Engineer: The target is the carrier domain of tyrocidine synthase 2 from Brevibacillus parabrevis: APQTELEQLLAGIWADVLGIKQVGTQDNFFELGGDSIKAIQVSTRLNASGWTLAMKELFQYPTIEEAALRVIPNS

The starting antibody Fv, with heavy (HC) and light (LC) chains each numbered sequentially, is: VH: QITLKESGPTLVKPTQTLTLTCTFSGFSLSDNDMLVSWIRQPPGKALEWLASIFGDDFELYNPSLKSRLTVTKDTSKNQVVLTMTNMDPVDTATYYCARLDDSDREYWGQGTLVTVSS VL: DIQMTQSPSSLSTSVGDRVTITCRASQDISRNFAWYQQKPGKAPKLLIYDAYSLASGVASRFSGSGSGTDFTFTISSLQPEDVATYFCQQSNRGSPTFGQGTKLEIK

Computed backbone of the complex, before any changes:
Amino acid sequence: APQTELEQLLAGIWADVLGIKQVGTQDNFFELGGDSIKAIQVSTRLNASGWTLAMKELFQYPTIEEAALRVIPNS
Amino acid sequence: QITLKESGPTLVKPTQTLTLTCTFSGFSLSDNDMLVSWIRQPPGKALEWLASIFGDDFELYNPSLKSRLTVTKDTSKNQVVLTMTNMDPVDTATYYCARLDDSDREYWGQGTLVTVSS
Amino acid sequence: DIQMTQSPSSLSTSVGDRVTITCRASQDISRNFAWYQQKPGKAPKLLIYDAYSLASGVASRFSGSGSGTDFTFTISSLQPEDVATYFCQQSNRGSPTFGQGTKLEIK
């Protein structure tokens, strides 16, 4: 289960983009049905919330608990 | 609206390096939602994805070809460039660039035929 | 590398007929699946994305179904303008692969 506010934000965005009810922190974005286009949608929504996750980081660290450690504030 | 056009040589000799340019309008290469892909189609055969580049410069390559491919972008010229080394007659194909960032809509160039022959 | 097996390779049928084309993925790809139409000398045109969803501006006689490994494309009533090659595409993990295509002709 998501533990931090940032993990909760990511889980909500992923669930919405992927069209599923909820996402666990160890669930892999690409195994849940993510692809390059959905990755862009995640990035866009995250950016609207004041945060940035580089595409390289999402592809390399595709779970919520991993990706949350790579998110940085927008400049 | 959004348009893309491929340009470059139409005839290349074996072993040479192919450089293709995709020139576009109607969107920015620095847009967070940008994704431009290169796809080729040998005559009468299936499409084959080559490479993609994202707005933040992340690059993806077809694993079977990645040692031969480089994709770059030049935001100031509205261009994405594909370089493919060590061309062979089997690489003869129509080469397309496409913007694939919308689930329900894609924009493709008209394609350019590249023939690899002595 | 995910292989796409498409059948039939060609199909000849009459205006008004129902057309069915299938693709099988070599592994589970969920709904990361699309159908394209390509006419000679033209770039591919997206018809169906996410296995079921009509792309913008696509006629309602086109539909898709399936998930996992087995996918089906249907034209409910063939029209003369539907003569083309149709092919499937999976996009799992951003590394798309394509089926070999089905050439559709009118008798």
């Amino acid at each position: 289960a998501p533990q931090t506010e940032l993990e909760q934000l990511l889980a909500g965005i992923w669930a919405d983009v992927l069209g599923i009810k909820q996402v666990g922190t160890q669930d892999n974005f690409f195994e849940l049905g993510g692809d390059s286009i959905k990755a862009i949608q995640v990035s866009t929504r995250l950016n609207a919330s004041g945060w940035t996750l580089a595409m390289k980081e999402l592809f390399q660290y595709p779970t919520i608990e991993e990706a949350a450690l790579r998110v940085i504030p927008n400049s | 609206q959004i348009t893309l056009k491929e340009s470059g040589p139409t005839l290349v000799k074996p072993t040479q390096t192919l450089t293709l340019t995709c020139t576009f309008s109607g969107f920015s290469l620095s847009d967070n939602d940008m994704l431009v892909s290169w796809i080729r189609q040998p005559p009468g055969k299936a499409l084959e994805w080559l490479a993609s580049i994202f707005g933040d410069d992340f690059e993806l390559y077809n694993p079977s070809l990645k040692s031969r491919l480089t994709v770059t972008k030049d935001t100031s010229k509205n261009q994405v460039v594909l370089t493919m080394t060590n061309m062979d007659p089997v690489d003869t194909a129509t080469y397309y660039c496409a913007r694939l960032d919308d689930s329900d809509r894609e924009y493709w160039g008209q394609g350019t035929l590249v023939t690899v022959s002595s | 590398d995910i292989q796409m097996t498409q059948s039939p390779s060609s199909l000849s049928t009459s205006v008004g007929d129902r057309v069915t084309i299938t693709c099988r993925a070599s592994q589970d790809i969920s709904r990361n699946f699309a159908w394209y139409q390509q006419k000679p000398g033209k770039a591919p045109k997206l018809l169906i994305y996410d296995a079921y969803s009509l792309a913008s501006g696509v006629a309602s006689r086109f539909s898709g179904s399936g998930s996992g490994t087995d996918f089906t494309f249907t034209i409910s009533s063939l029209q003369p303008e539907d003569v083309a090659t149709y092919f499937c595409q999976q996009s799992n993990r951003g590394s798309p692969t394509f089926g070999q295509g089905t050439k559709l002709e009118i008798k």

Analyst: Every structure and outcome here is a computed prediction, with no experiment to confirm it.

Engineer: The first step is LC N32L, at a CDR-L1 asparagine resting against target G33. Can it be regarded as beneficial?

Analyst: No, it is predicted to be severely detrimental, so the starting design remains the parent. The variant cannot be placed reliably on the target. Leucine may be a poor match for a target loop offering mostly polar groups.

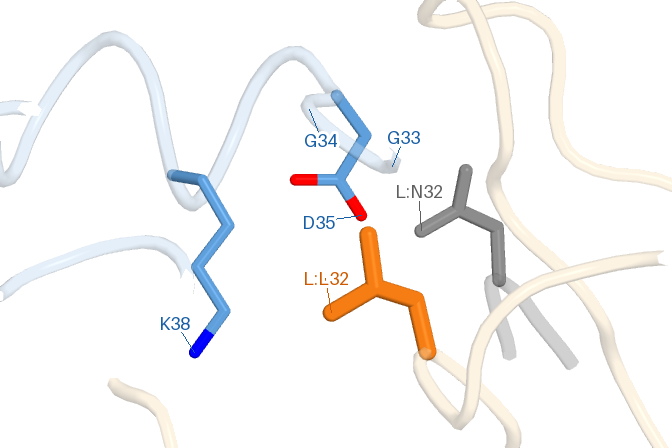
LC N32L near target G33, G34, D35 and K38, with the old side chain gray, the new one orange and target residues blue. Here and below, any dashes link polar atoms that lie close in one sampled model; the description keeps to bonds found in a majority of the models.

Engineer: HC L100M and D102I change two CDR-H3 residues that only graze target I37. What is the predicted binding consequence?

Analyst: Improvement. Both mutations enter the parent. HC M100 still grazes I37, while HC I102 lies against target I40 and Q41, and HC S103 loses its hydrogen bond to Q41. Isoleucine plausibly suits this partly hydrophobic helix better than aspartate, but this step cannot divide the credit.

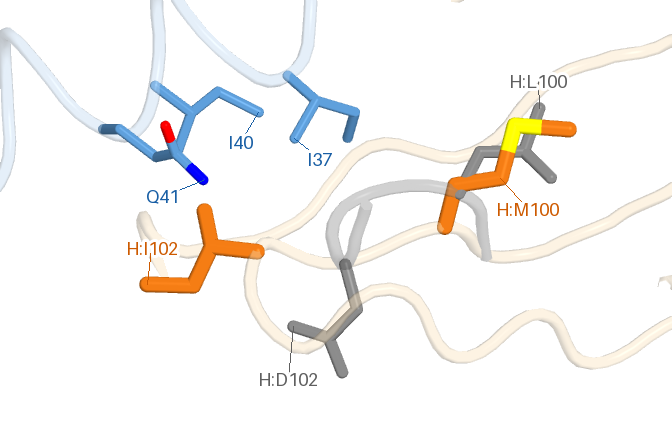
HC L100M and D102I with target I37, I40 and Q41.

Engineer: LC S30, in CDR-L1, brushes target G33. Is LC S30H tighter or looser than the parent?

Analyst: Neither; predicted affinity is about equal, and serine stays. Histidine leans on target L32 and G33, but that extra contact seems to add little.

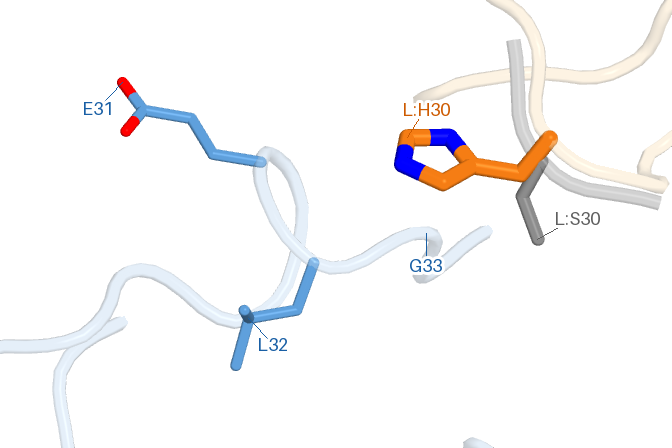
LC S30H beside target E31, L32 and G33.

Engineer: HC D33, in CDR-H1, scarcely reaches target I40. Is HC D33V neutral?

Analyst: No, it is computed to be detrimental. Valine meets target I40 and T44, and HC I102 gains contacts too. However, LC R31 now sits near target K38, and repulsion between those positive charges might outweigh the gains.

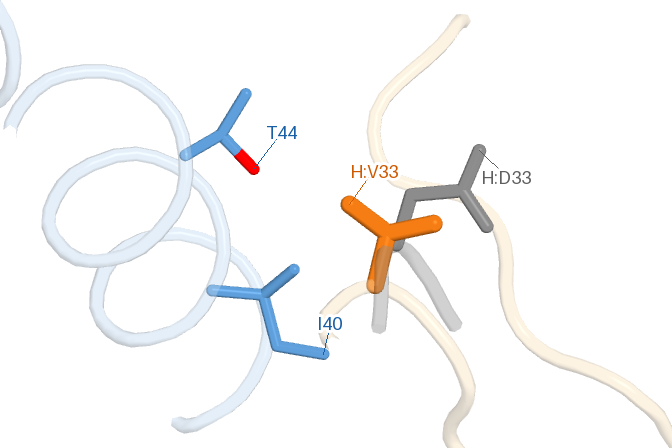
HC D33V with target I40 and T44.

Engineer: LC R93, in CDR-L3, rests on target F30 and shares a backbone hydrogen bond with target G34. Would LC R93Y disrupt binding?

Analyst: No, modelled binding looks undisturbed, and the parent keeps arginine. Tyrosine preserves both interactions and reaches target E31. Elsewhere, some packing is gained while HC L35 leaves target I40, so the changes may cancel.

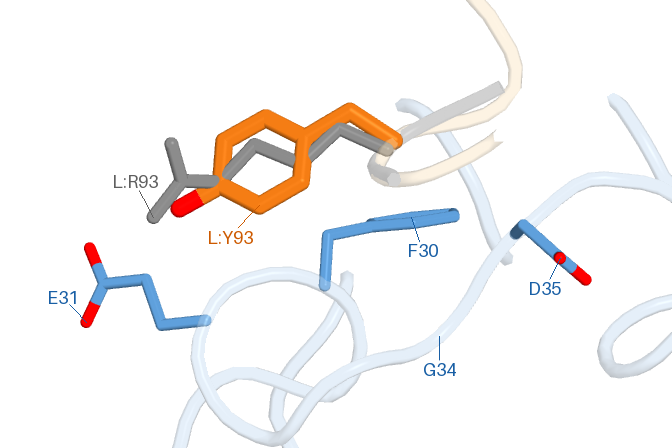
LC R93Y near target F30, E31, G34 and D35.

Engineer: HC D101, in CDR-H3, has only glancing contact with target I37. Does HC D101Y count as beneficial?

Analyst: No, it is predicted to be detrimental. Tyrosine settles against I37, while neighbouring HC I102 trades its packing on target Q41 for a backbone hydrogen bond. The ring may shift the loop unfavorably.

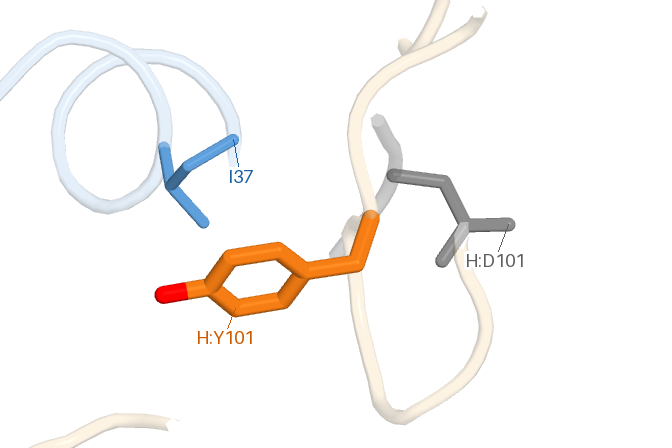
HC D101Y beside target I37.

Engineer: HC I102 lies against target I40 and Q41. What verdict describes the predicted effect of HC I102P?

Analyst: None. Isoleucine stays. Proline gives up packing against I40 but contacts Q41 and hydrogen-bonds to it through the backbone, which may compensate.

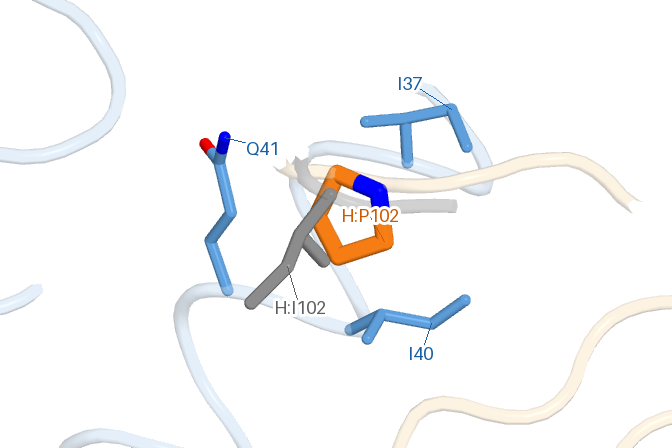
HC I102P with target I37, I40 and Q41.

Engineer: LC R93P replaces the arginine that contacts target F30 and G34. Tighter or looser?

Analyst: Probably looser, though the prediction leaves doubt. Proline hardly reaches F30, and the backbone bond to G34 disappears. Proline has no amide hydrogen and restricts the backbone, either of which could explain that loss.

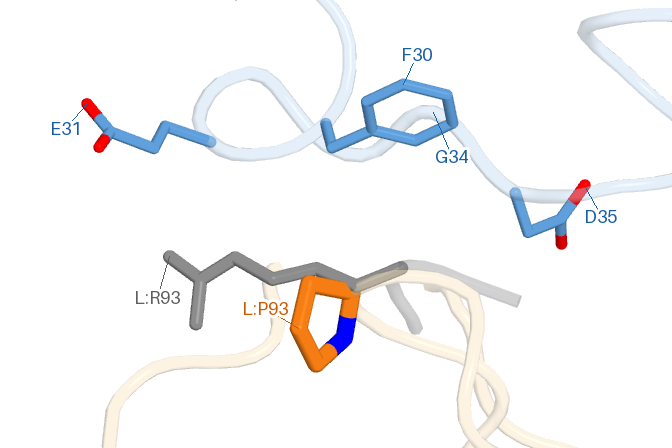
LC R93P near target F30, E31, G34 and D35.

Engineer: The next step pairs HC L35F in CDR-H1 with HC L60Y in CDR-H2. The first leucine touches target S36 and I40, the second target F59. Is the pair neutral?

Analyst: No, it is strongly detrimental in the prediction. Both rings keep those contacts, and HC F35 also reaches target M55 and F59. But HC F54 loses target S36 and F59, and HC D56 loses its hydrogen bond to the M55 backbone. The added bulk seems to displace neighbours, though neither mutation can be blamed alone.

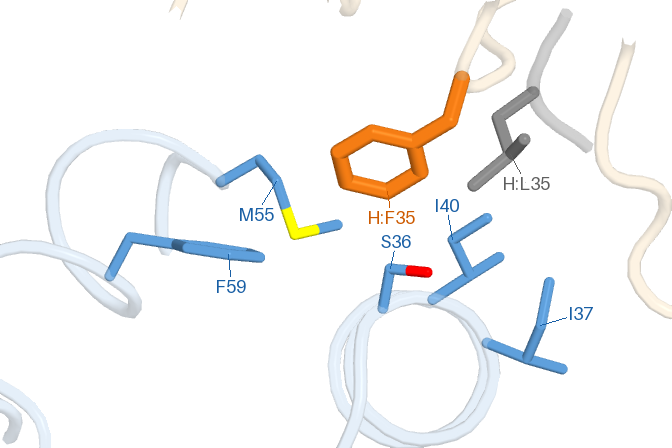
HC L35F among target S36, I37, I40, M55 and F59.

Engineer: Now take HC M100L with LC R93Y. The methionine skims target I37, and the arginine contacts target F30 and G34. Would these disrupt binding?

Analyst: Yes, predicted binding weakens. Leucine also skims I37, while tyrosine keeps arginine's contacts and adds target E31. Since LC R93Y alone is neutral on this parent, losing methionine is the likely cause, although its contacts do not show why.

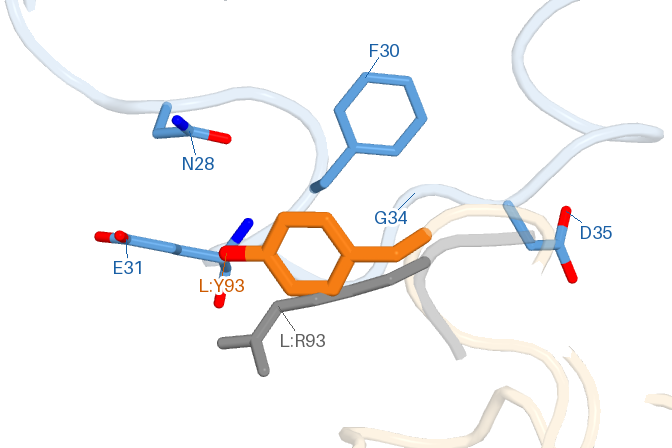
LC R93Y with target N28, F30, E31, G34 and D35.

Engineer: LC R93S shortens that same residue facing target F30 and G34. Can it be called beneficial?

Analyst: No, it is computed to be detrimental. Serine only brushes the target and loses the G34 bond, and LC N32 loses hydrogen bonds to target G33 and K38. A large side chain at LC 93 may help seat both light-chain loops.

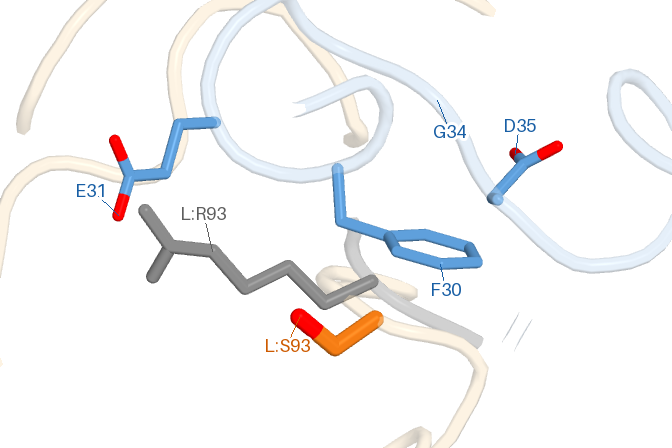
LC R93S near target F30, E31, G34 and D35.

Engineer: LC N92, also in CDR-L3, lightly touches target F30, G33 and G34. What is predicted for LC N92S?

Analyst: Improvement, though slight, and serine joins the parent. It makes only faint contact with target G34 and D35, which offers no clear explanation.

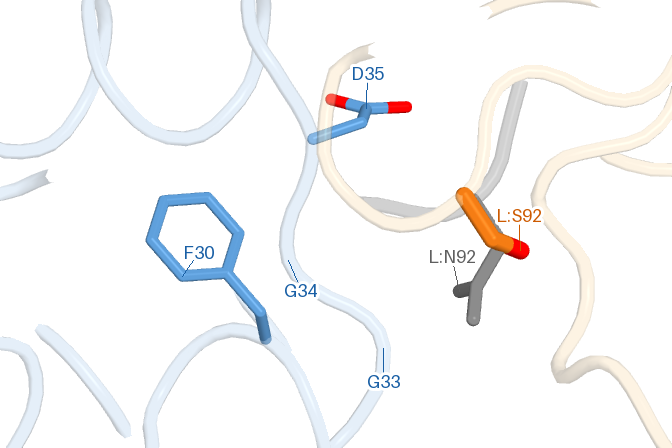
LC N92S with target F30, G33, G34 and D35.

Engineer: In this parent, LC S30 grazes target L32 and G33. Is LC S30H tighter or looser here?

Analyst: Neither; modelled affinity again matches the parent, which keeps serine. Histidine presses against both residues and hydrogen-bonds to the target E31 backbone. That bond may merely replace one with water.

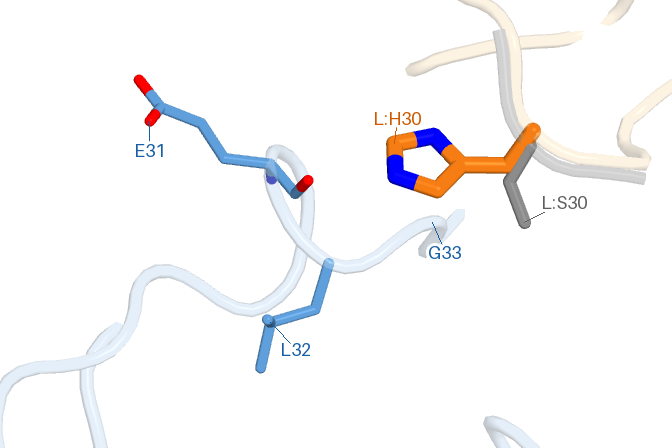
LC S30H beside target E31, L32 and G33.

Engineer: HC L35 touches target I40, while HC D56 rests on target M55 and bonds to its backbone. Is HC L35M with HC D56F neutral?

Analyst: No, predicted binding is far worse, and the pose is too uncertain to assign contacts. Phenylalanine cannot make aspartate's side-chain hydrogen bond, a plausible cause, but the methionine may contribute too.

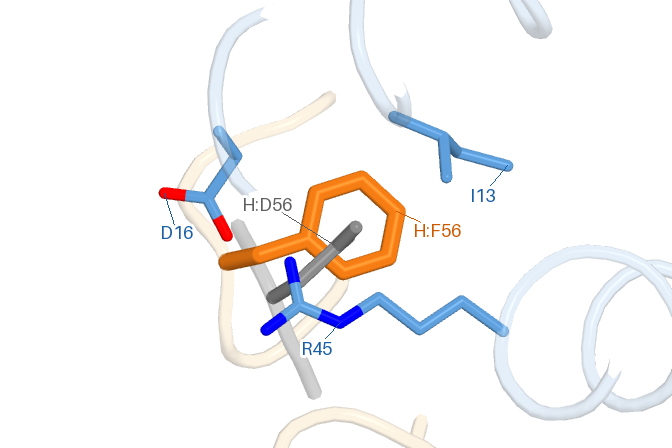
HC D56F with target I13, D16 and R45, the parent being overlaid on the variant's pose.

Engineer: HC L60 sits against target F59. Would HC L60T disrupt binding?

Analyst: Yes, severely, according to the prediction. Threonine scarcely reaches F59, and the salt bridge between LC D50 and target K38 is lost. The shorter, more polar side chain probably covers the aromatic ring poorly.

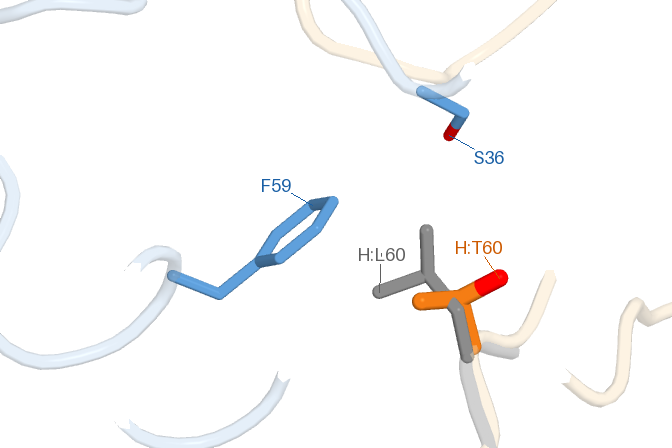
HC L60T near target S36 and F59.

Engineer: HC L60N changes that same leucine on target F59, together with LC R93W, where arginine currently contacts target F30, E31 and G34. Is the combination beneficial?

Analyst: No, it is predicted to be inconsequential, and neither is kept. Asparagine largely loses F59, and the bridge to target K38 goes again, while tryptophan retains arginine's contacts. Tryptophan might offset a cost at HC 60, or asparagine might be better tolerated than threonine; this step cannot distinguish them.

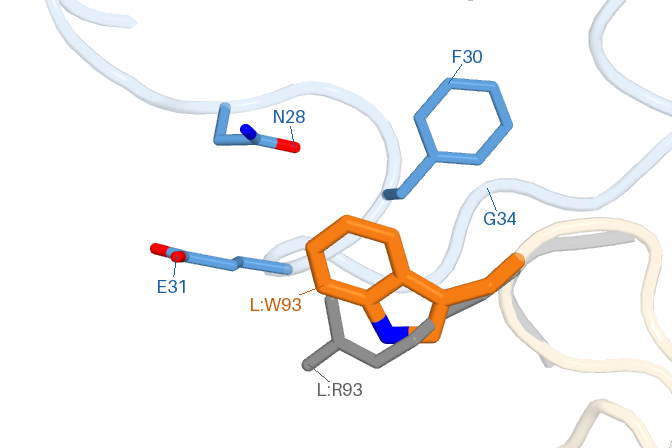
LC R93W with target N28, F30, E31 and G34.

Engineer: HC D33 just brushes target I40 and T44. What verdict sums up the predicted effect of HC D33Y?

Analyst: None, so aspartate stays. Tyrosine spreads over target I40, S43, T44 and N47 and hydrogen-bonds to N47. As with valine, more contact brings no benefit, and the contacts alone do not say why.

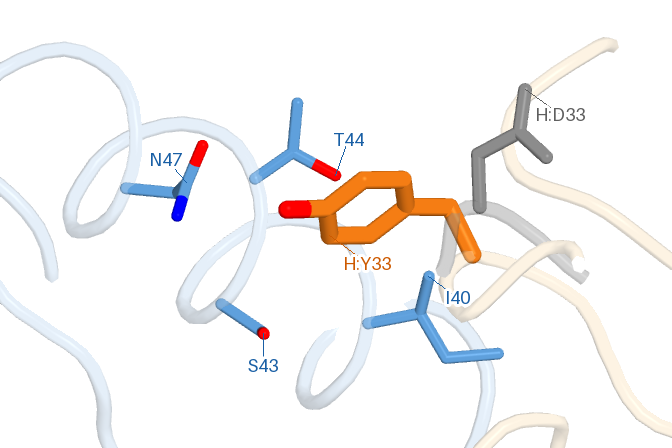
HC D33Y along target I40, S43, T44 and N47.

Engineer: LC S92 faintly contacts target G34 and D35. Is LC S92K tighter or looser?

Analyst: Slightly tighter in the prediction, and it becomes the parent. Lysine forms a salt bridge with target E31, its length probably bringing a positive charge to an acid that serine cannot reach.

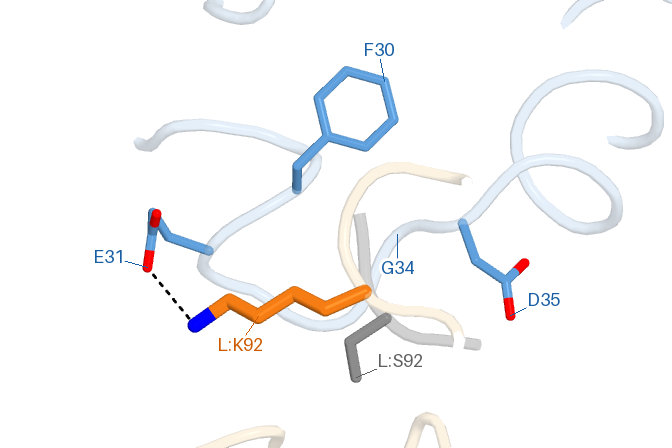
LC S92K near target F30, E31, G34 and D35.

Engineer: With that lysine in place, LC R93 rests on target F30 and forms a salt bridge with target E31. Would LC R93Y disrupt binding now?

Analyst: No, it slightly enhances predicted binding and is kept. Tyrosine lies against F30 and E31, hydrogen-bonds to E31 and makes the backbone bond to target G34, while LC K92 gains packing against E31. The mutation is neutral on an earlier parent, so perhaps the adjacent lysine makes arginine's charge dispensable.

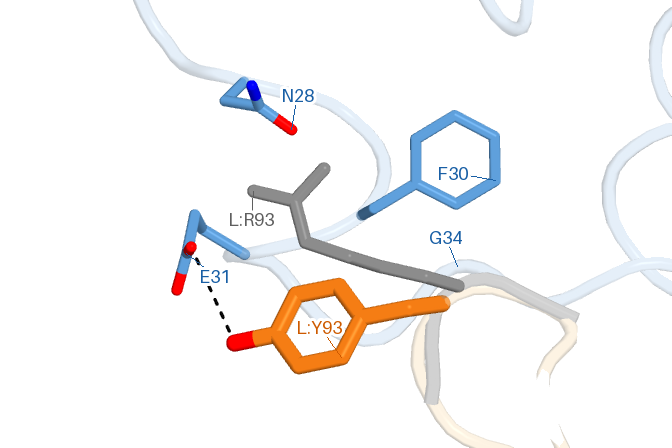
LC R93Y with target N28, F30, E31 and G34.

Engineer: Which design ranks best overall?

Analyst: The one carrying HC L100M and D102I with LC N92K and R93Y, relative to the start. Its predicted binding is far better than the starting design's, and its interface is modelled with confidence: VH: QITLKESGPTLVKPTQTLTLTCTFSGFSLSDNDMLVSWIRQPPGKALEWLASIFGDDFELYNPSLKSRLTVTKDTSKNQVVLTMTNMDPVDTATYYCARMDISDREYWGQGTLVTVSS VL: DIQMTQSPSSLSTSVGDRVTITCRASQDISRNFAWYQQKPGKAPKLLIYDAYSLASGVASRFSGSGSGTDFTFTISSLQPEDVATYFCQQSKYGSPTFGQGTKLEIK

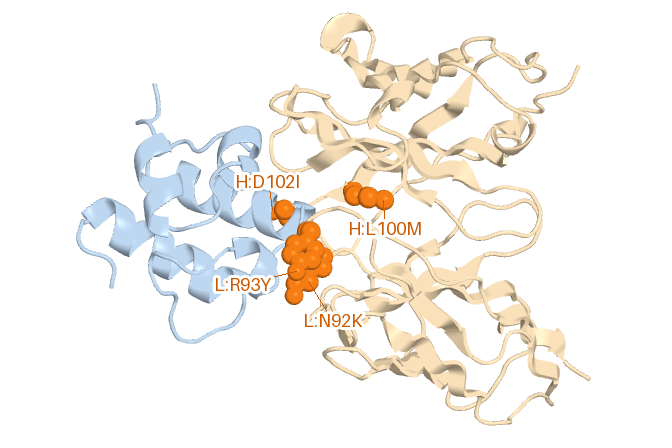
The whole final complex, with the target pale blue, the binder pale orange and side chains that differ from the start as orange spheres.

Engineer: What does this target want from a binder?

Analyst: The predictions favor hydrophobic heavy-chain side chains over the target's helices. HC L35, F54, F58 and L60 together cover target I40, M55 and F59, and HC D56 bonds to the M55 backbone. Isoleucine or proline suits HC 102 beside target Q41, and methionine appears preferable to leucine at HC 100.

On the light chain, they favor polar partners: LC N32 for target G33 and D35, LC S91 for D35, an acid at LC 50 for target K38, and lysine at LC 92 near target E31. LC 93 does best with a large side chain that covers target F30 and preserves the G34 backbone bond, with tyrosine slightly ahead once the lysine is present.

They disfavor leucine at LC 32, threonine at HC 60, valine at HC 33, tyrosine at HC 101, and serine or probably proline at LC 93. The paired HC mutations L35F with L60Y, and L35M with D56F, also fare badly. Extra contact at LC 30 or HC 33 earns no predicted gain.